Antibody Fv mutations at a helical surface of NrdH-redoxin

The binder, an antibody Fv, covers a helix of a gammaproteobacterial NrdH-redoxin, together with the loop leading into it and parts of a nearby strand and loop. This surface mixes acidic side chains with aromatic and aliphatic ones. All structures and binding effects described here come from computation, and none has been measured in the laboratory.

Target sequence: MTPTLTVLSRPDCELCEYLGLALQQHLQGRAALVWRDVDEREDWQRRYGLKIPVVLDANGLVVMSGTFDAARLPPALR

Starting Fv: VH: QVQLVQSGAEVKKPGASVKVSCKASGYSLFNYLMHWVRQAPGQRPEWMGWILTDLDVKKYSQKFQDRVNLTRDTSASTVFMELINLRFEDTAIYYCIRLRGNPPWGQGTLVTVSS VL: EIVLTQSPLSLPVTLGQPASISCRSSQDVRNFNGINYLNWFQQRPGQSPRRLIYKASNRDSGVPDRFSGSGSGTDFTLRISRVEAEDIGVYYCMQSKNLILTFGQGTRLEIK

Backbone model:
């Protein structure tokens, strides 16, 4: 199965668009990106609403936030 | 309301460089992306690149990547576009753009390259 | 690279009549979030471009309601319901998908 990364974002977030582009270019299909609005869930909004973009792994753990850093990806995706 | 105010017009010789400033007047700006475009006489605007002001992250168009440098001074809410090794065809009005701004365009800076 | 093609390039109109300008994109301008990253700008001679429309159909602050934008994906239209003398200028579409800007050729609107 292709691993999944969730990108928490909002509409009109240029930093979120930057991070997503950097991820797509680096990953080249090795992981699927699922885009979600941070405001969809109250717990996401409280924890991440001021920190977007935030990238979560399949277990909901934060992989990176703000800027792209390939070293923060799981080793198989670096 | 944030306004973009650019530095004044410049006349340069071929081979020189120019550094155009763009100051965001108003509240402190964080996590904004500033584009630069130029418009030669009678031509459509042409994208040069962008800088993300908080993180000093940049992207340049392929055409300009060897000659353009975008920098910022976050304490002054100012970004800079430097274009080196100027040629006659670099004569244009240079604009900073913040797409989420209102107005989104700076007033423009005419750079004239002549011998 | 996303290429925008405007039609017509020259648009003579009679005052008070409607006008339409087409912008066709070589690729879908919607990003992963479904937003159409398509803008319309008006440029009067000697002036900075003025934004009229963003996200394909949203009028910018202070833009008269005779201007409207429509379309999605690859085909977009700017409409002026009733052309006024101050509408003379060059109109550009611009896309910002993936944070790369490209512009259409421009449409020169003239009063005939």
């Amino acid at each position: 199965m292709t691993p999944t990364l969730t990108v928490l974002s909002r509409p009109d977030c240029e930093l979120c668009e930057y991070l997503g582009l950097a991820l797509q270019q680096h990953l080249q299909g090795r992981a699927a990106l699922v885009w979600r609005d941070v405001d969809e869930r109250e717990d996401w909004q409280r924890r991440y609403g001021l920190k977007i973009p935030v990238v979560l792994d399949a277990n909901g753990l934060v992989v990176m936030s703000g800027t792209f850093d390939a070293a923060r990806l799981p080793p198989a995706l670096r | 309301q944030v306004q973009l105010v650019q530095s004044g017009a410049e006349v340069k010789k071929p081979g020189a460089s120019v550094k155009v400033s763009c100051k965001a007047s108003g509240y402190s700006l964080f996590n904004y992306l500033m584009h630069w475009v130029r418009q030669a006489p009678g031509q459509r605007p042409e994208w040069m690149g962008w800088i993300l002001t908080d993180l000093d992250v940049k992207k340049y168009s392929q055409k300009f990547q060897d000659r353009v440098n975008l920098t910022r001074d976050t304490s002054a809410s100012t970004v800079f576009m430097e274009l080196i090794n100027l040629r006659f065809e670099d004569t244009a009005i240079y604009y900073c753009i913040r797409l989420r701004g209102n107005p989104p365009w700076g007033q423009g800076t005419l750079v004239t390259v002549s011998s | 690279e996303i290429v925008l093609t405007q039609s017509p390039l020259s648009l003579p109109v009679t005052l008070g009549q409607p006008a339409s300008i087409s912008c066709r994109s070589s690729q879908d301008v919607r990003n992963f979030n479904g937003i159409n990253y398509l803008n319309w700008f008006q440029q009067r001679p000697g002036q900075s471009p003025r934004r009229l429309i963003y996200k394909a159909s949203n009028r910018d602050s202070g833009v008269p309601d005779r201007f409207s934008g429509s379309g999605s994906g690859t085909d977009f239209t700017l409409r002026i319901s009733r052309v006024e003398a101050e509408d003379i200028g060059v109109y550009y579409c611009m896309q910002s998908k993936n944070l790369i800007l490209t512009f259409g050729q421009g449409t020169r609107l003239e009063i005939k």

Binder residues are marked HC (heavy chain) or LC (light chain), and unmarked residues belong to the target. Numbering runs sequentially along each chain and follows no antibody scheme.

In the starting complex, helix residue E14 lies against HC L33, HC R100 and LC L99, while Y18 meets LC L99 and the CDR-H2 loop. E17 forms hydrogen bonds with LC N31 and the backbone of LC N98. Beyond the helix, D12 forms a salt bridge with LC K55, and W35 contacts LC F32. Each mutant is built on and compared with the incumbent, the best design up to that point.

Mutant 1. Per the model, combining L to R at HC position 33, F to W at LC position 32 and L to S at LC position 99 probably lowers affinity sharply. The original residues cover E14, W35 and the E14/E17/Y18 patch, respectively. The mutant cannot be placed reliably on the target. Lost leucine packing or an oversized ring could be responsible, but the effects cannot be separated.

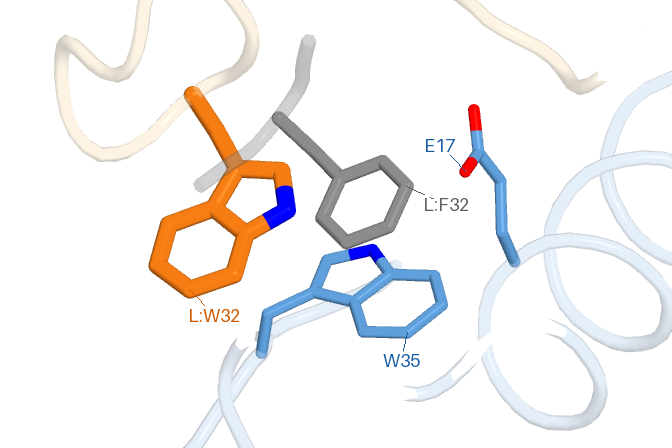
F to W at LC position 32 near target E17 and W35, with the mutant overlaid on the earlier pose; in all close-ups the old side chain is gray, the new one orange and the target's residues blue. Only one of the repeated predictions is pictured each time, with dashes for its possible hydrogen bonds; some don't hold up in repeat predictions, and the text doesn't count them.

Mutant 2. Introduced into CDR-H3, R to P at HC position 100 leaves predicted affinity essentially conserved. The arginine lies against D12 and E14 and hydrogen-bonds to the D12 backbone, whereas proline keeps only the E14 contact. Despite the acidic surroundings, the positive charge appears to contribute little. The incumbent stays.

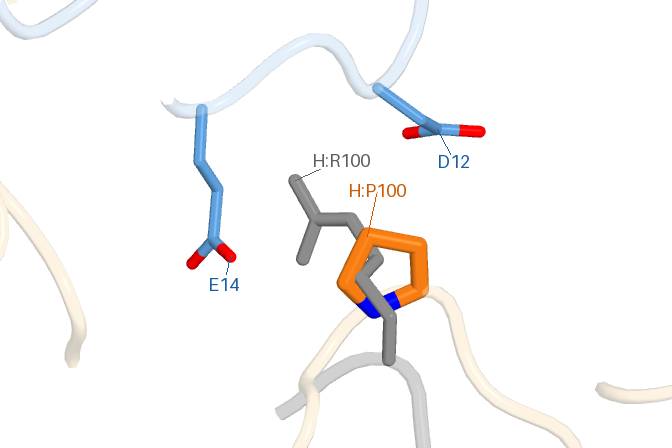
R to P at HC position 100, shown with target D12 and E14.

Mutant 3. With L to K at HC position 99 and L to Y at LC position 99, binding is predicted to be looser than the incumbent's. The HC leucine only grazes E14, while the LC leucine nestles among E14, E17 and Y18. No dependable pose emerges. Crowding by tyrosine at the more engaged site is plausible, though this pair cannot establish it.

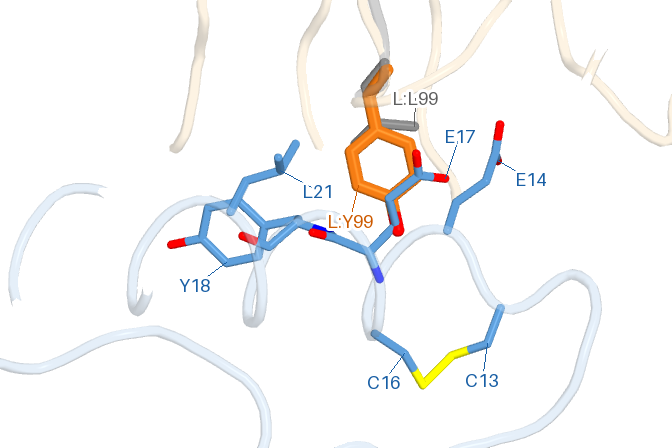
L to Y at LC position 99, overlaid on the earlier pose beside target E14, E17, Y18 and L21.

Mutant 4. According to the model, N to M at LC position 33 probably boosts affinity. The asparagine in CDR-L1 has no stable partner on the target, but methionine reaches D37. Its longer, flexible side chain seems to put an idle position to use, even as HC R100 stops packing against D12. This mutant becomes the incumbent.

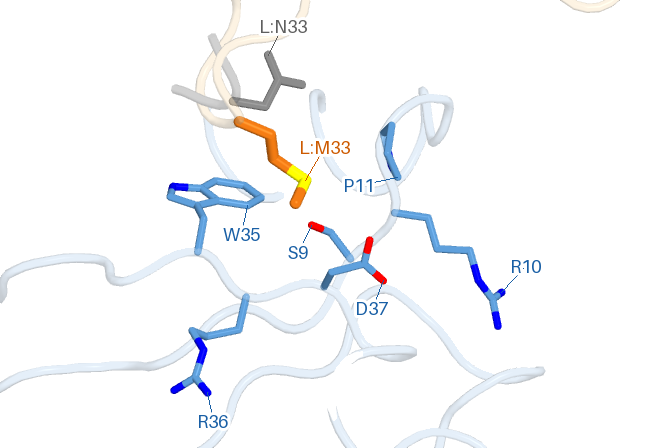
N to M at LC position 33, shown with target P11, W35 and D37.

Mutant 5. Placed in this incumbent, F to I at LC position 32 compromises predicted affinity. Both side chains rest on W35, so the contacts alone do not explain the decline. In this setting, the branched isoleucine may cover the indole ring less well than phenylalanine does. The mutation is not kept.

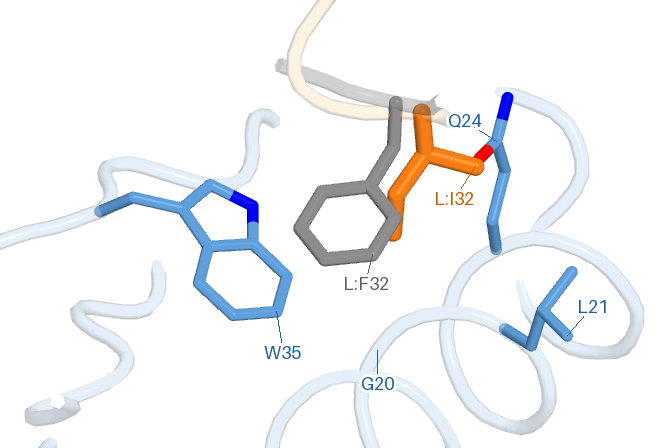
F to I at LC position 32 near target G20, L21, Q24 and W35, with the old binder overlaid on the new pose.

Mutant 6. Pairing L to F at HC position 33 with R to H at HC position 100 yields binding that is probably tighter in the model. Leucine touches only E14, whereas the phenyl ring also spans L15 and Y18, a nonpolar patch suited to it. Histidine retains the arginine's E14 contact and adds D12. Nearby, HC H35 gains a hydrogen bond to E14 and HC L99 settles against it, while LC L99 loses a contact with L21. Neither mutation is tested alone, and both enter the incumbent.

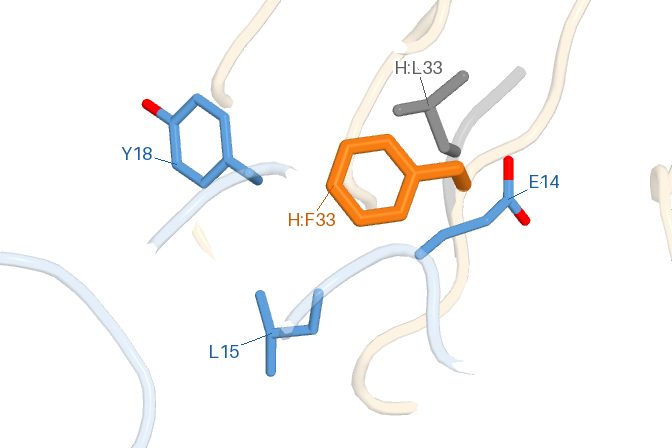
L to F at HC position 33, shown with target E14, L15 and Y18.

Mutant 7. In the model, F to I at LC position 32 on this updated background probably lowers affinity. Phenylalanine now touches both E17 and W35, and isoleucine retains only W35. The hydrogen bond between HC H35 and E14 also disappears, suggesting that the change is felt across the interface. The incumbent stands.

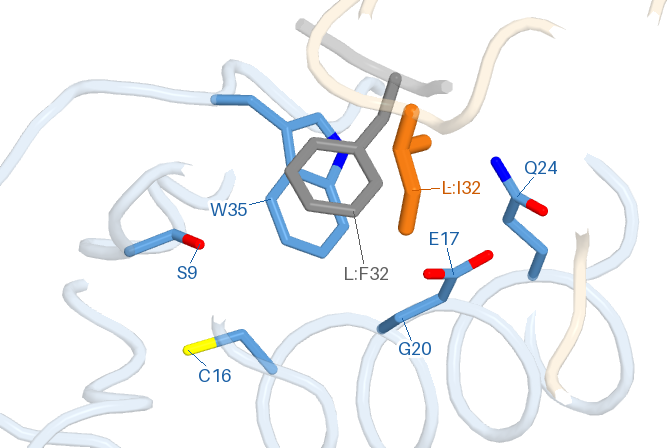
F to I at LC position 32, shown with target E17, G20, Q24 and W35.

Mutant 8. Introduced into CDR-H1, N in place of F at HC position 33 severely compromises predicted affinity. The ring that spans E14, L15 and Y18 gives way to a small polar amide, and no reliable binding arrangement is found. This single mutation suggests that covering the patch matters greatly.

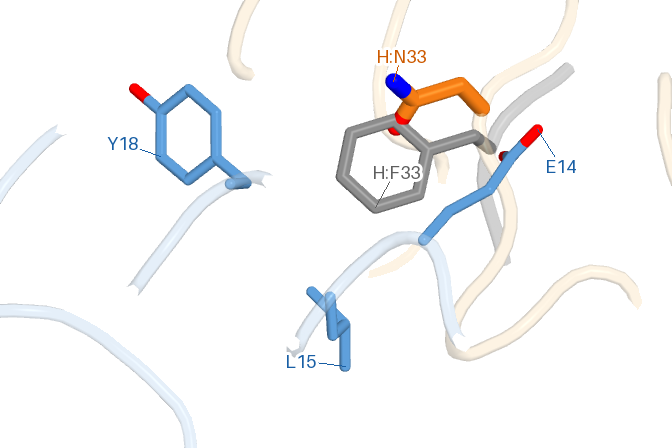
F to N at HC position 33, shown with target E14, L15 and Y18.

Mutant 9. For F to I at LC position 32 plus N to D at LC position 98, the prediction is much looser binding. In the incumbent, LC F32 contacts E17 and W35, and LC N98 lies on L21 with its backbone hydrogen-bonded to E17. The mutant's pose is uncertain. Its decline exceeds that of isoleucine alone, so aspartate probably adds a penalty, perhaps through repulsion from E17.

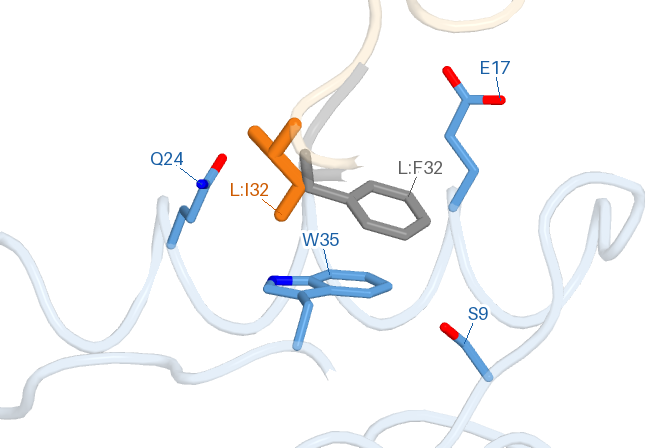
F to I at LC position 32, shown with target S9, E17, Q24 and W35.

Mutant 10. Per the model, combining F to N at HC position 33, N to D at LC position 31 and F to Y at LC position 32 probably lowers affinity greatly. Beforehand, HC F33 covers the helix, LC N31 brushes P11, and LC F32 meets E17 and W35. The mutant has no trustworthy pose. Because the HC mutation is very damaging by itself, little can be concluded about the LC pair.

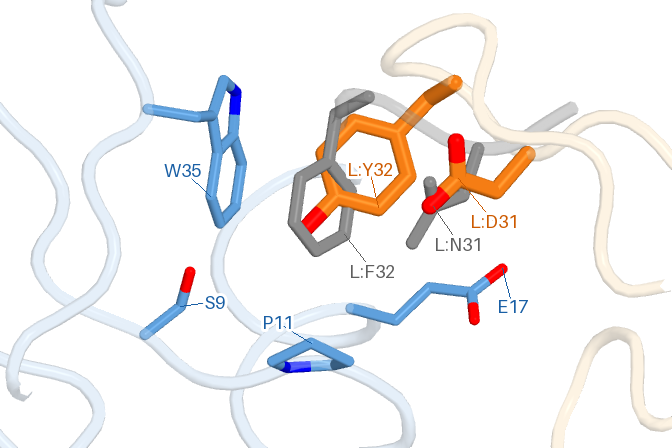
N to D at LC position 31 and F to Y at LC position 32, shown with target S9, P11, E17 and W35.

Mutant 11. Introduced together, Y to N at HC position 32, R to K at LC position 30 and F to I at LC position 32 give a greatly improved predicted affinity. Neither HC position 32 nor LC position 30 touches the target steadily, before or after. Isoleucine keeps the phenylalanine's E17 and W35 contacts, extends to G20, L21 and Q24, and forms a backbone hydrogen bond with W35. LC Y37 gains a hydrogen bond to D12 but leaves E17, and LC M33 leaves D37. Since isoleucine alone is unfavorable, one or both accompanying mutations may let it settle between helix and strand, although the contacts do not show how. All three are carried forward.

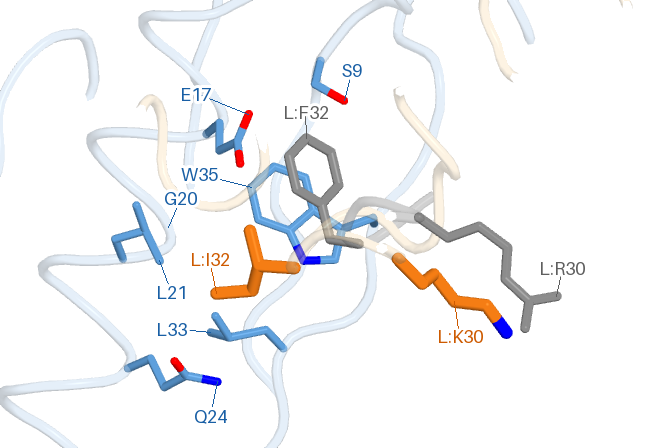
R to K at LC position 30 and F to I at LC position 32, shown with target E17, G20, L21, Q24 and W35.

Mutant 12. With F to P at HC position 33 and H to K at HC position 35, binding is expected to be far looser than the incumbent's. The mutations remove the ring covering E14, L15 and Y18 and the imidazole hydrogen-bonded to E14. Lysine could in principle pair with that glutamate, but no convincing complex is modelled. Either change could account for the loss.

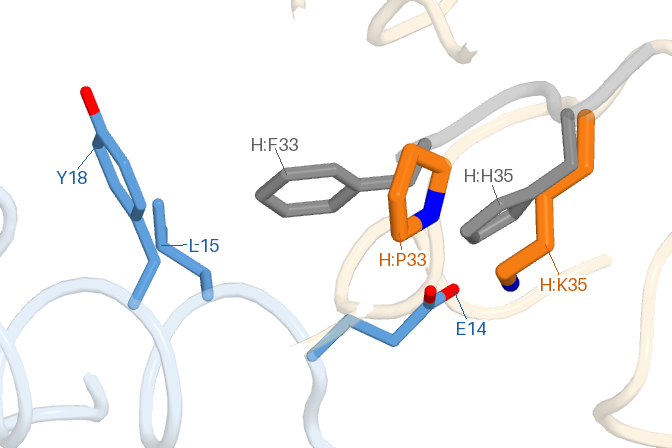
F to P at HC position 33 and H to K at HC position 35, overlaid on the earlier pose beside target E14, L15 and Y18.

Mutant 13. The model indicates that Y to H at LC position 37 probably boosts affinity. Tyrosine lies against D12 and hydrogen-bonds to its side chain and backbone, while histidine bonds to the P11 backbone instead. The salt bridge from LC K55 to D12 is also lost, so the contacts do not readily explain the gain. The smaller ring may sit more comfortably against this loop. Histidine joins the incumbent.

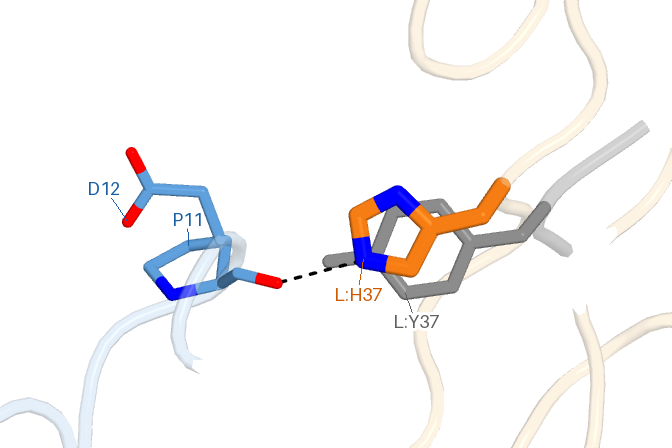
Y to H at LC position 37, shown with target P11 and D12.

Mutant 14. Placed in the new incumbent, F to W at HC position 33 strongly compromises predicted affinity. Phenylalanine fits against E14, L15 and Y18, but the tryptophan mutant has no well-defined pose. Aromatic character is apparently insufficient, and the larger indole may exceed the available space.

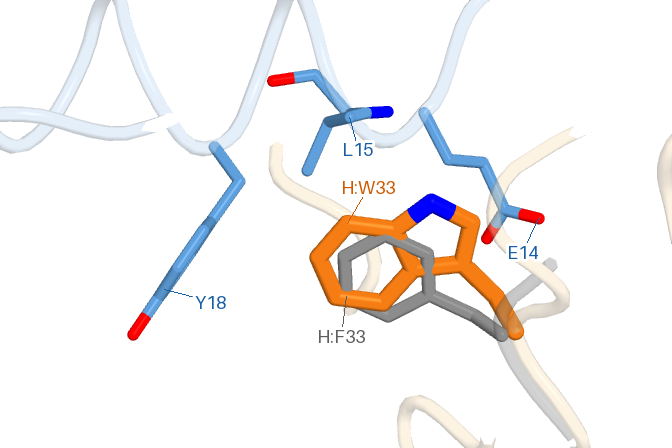
F to W at HC position 33, overlaid on the earlier pose beside target E14, L15 and Y18.

Mutant 15. For F to Y at HC position 33, modelled binding is probably far looser than the incumbent's. Only a hydroxyl is added to the ring facing E14, L15 and Y18, yet the complex can no longer be modelled with confidence. The hydroxyl may clash or become buried without a partner, implying a close fit around phenylalanine.

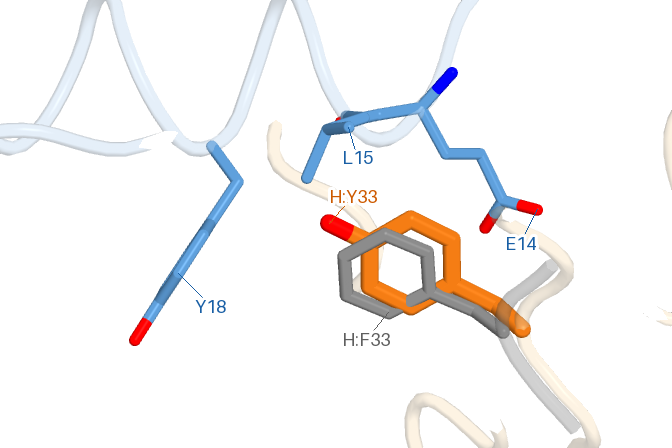
F to Y at HC position 33, overlaid on the earlier pose beside target E14, L15 and Y18.

Mutant 16. Per the model, F to S at HC position 33 with N to R at LC position 31 probably lowers affinity substantially. Serine hydrogen-bonds to E14 but gives up the ring's packing on E14, L15 and Y18. Arginine replaces the asparagine's hydrogen bond and packing at E17 with a salt bridge. Elsewhere, LC K55 regains D12, LC M33 regains D37 and HC V57 meets Y18, while HC H35 loses its bond to E14 and LC I32 withdraws from G20 and L21. The new polar links apparently cannot offset the lost packing, though neither mutation is isolated.

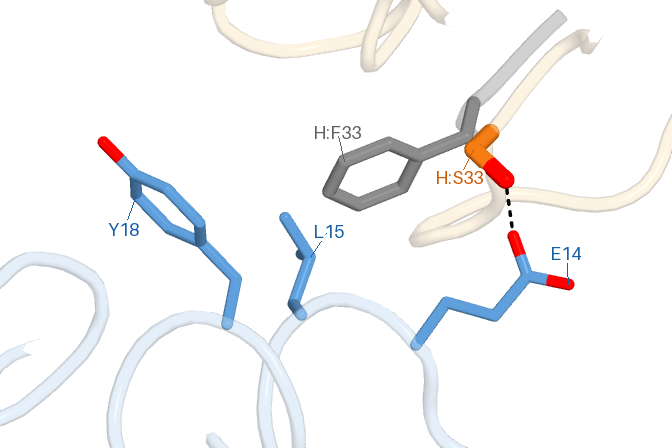
F to S at HC position 33, shown with target E14, L15 and Y18.

Mutant 17. Introduced into CDR-H2, L to F at HC position 55 leaves predicted affinity about the same. Both residues rest on T67, in a loop apart from the main helix. The larger ring finds no further partner, which may explain the lack of benefit. Leucine is retained.

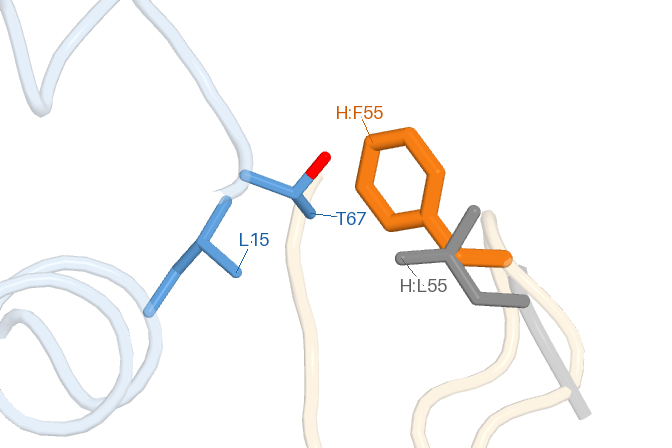
L to F at HC position 55, shown with target L15 and T67.

Mutant 18. With L to K at HC position 99, predicted binding is probably indistinguishable from the incumbent's. Lysine packs against E14 as leucine does, presumably through its aliphatic stem, and forms no salt bridge. This tolerance points toward the LC tyrosine as the liability in mutant 3, although the backgrounds differ. The incumbent is unchanged.

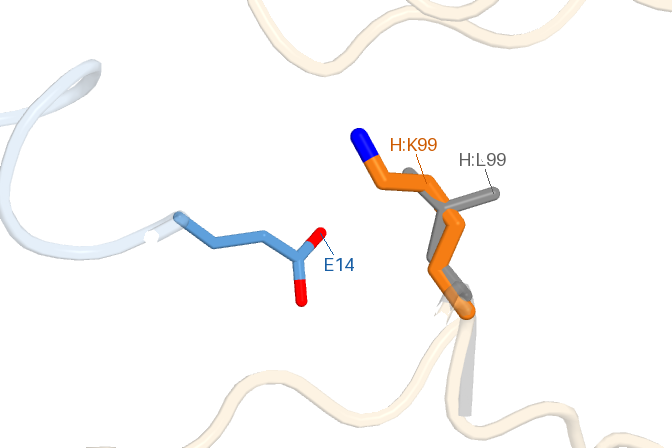
L to K at HC position 99, shown with target E14.

The best design overall is mutant 13, which has a confidently modelled interface and is predicted to bind far better than the starting Fv. Its HC carries Y to N at position 32, L to F at 33 and R to H at 100. Its LC carries R to K at position 30, F to I at 32, N to M at 33 and Y to H at 37.

Final Fv: VH: QVQLVQSGAEVKKPGASVKVSCKASGYSLFNNFMHWVRQAPGQRPEWMGWILTDLDVKKYSQKFQDRVNLTRDTSASTVFMELINLRFEDTAIYYCIRLHGNPPWGQGTLVTVSS VL: EIVLTQSPLSLPVTLGQPASISCRSSQDVKNIMGINHLNWFQQRPGQSPRRLIYKASNRDSGVPDRFSGSGSGTDFTLRISRVEAEDIGVYYCMQSKNLILTFGQGTRLEIK

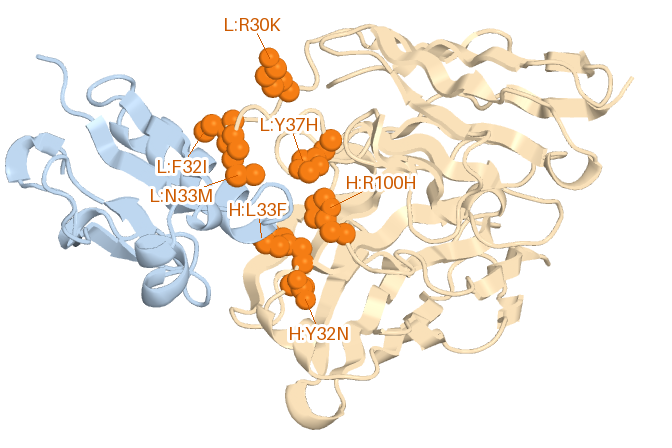
The whole final complex, with the target pale blue, the binder pale orange and side chains that differ from the start as orange spheres.

The predictions favor closely fitted packing along the target helix, supported by uncharged hydrogen-bond partners. The E14/L15/Y18 patch is best served by phenylalanine at HC position 33, with HC H35 bonding to E14 and HC W50 and LC L99 flanking Y18. Between helix and strand, isoleucine at LC position 32 is favored only in the company of HC N32 and LC K30. Beside it, flexible LC M33 ends up against P11, C16, E17 and W35. LC N31 and the LC N98 backbone supply hydrogen bonds to E17, and the compact LC H37 suits the P11 backbone.

The predictions argue against larger or polar replacements for HC F33 and, less directly, against replacing LC L99 or placing aspartate at LC position 98. HC positions 55, 99 and 100 tolerate the alternatives tried. Although this surface is acidic, no mutant that adds positive charge improves predicted affinity, and the final interface has no salt bridge, so packing should not be traded for charge pairing.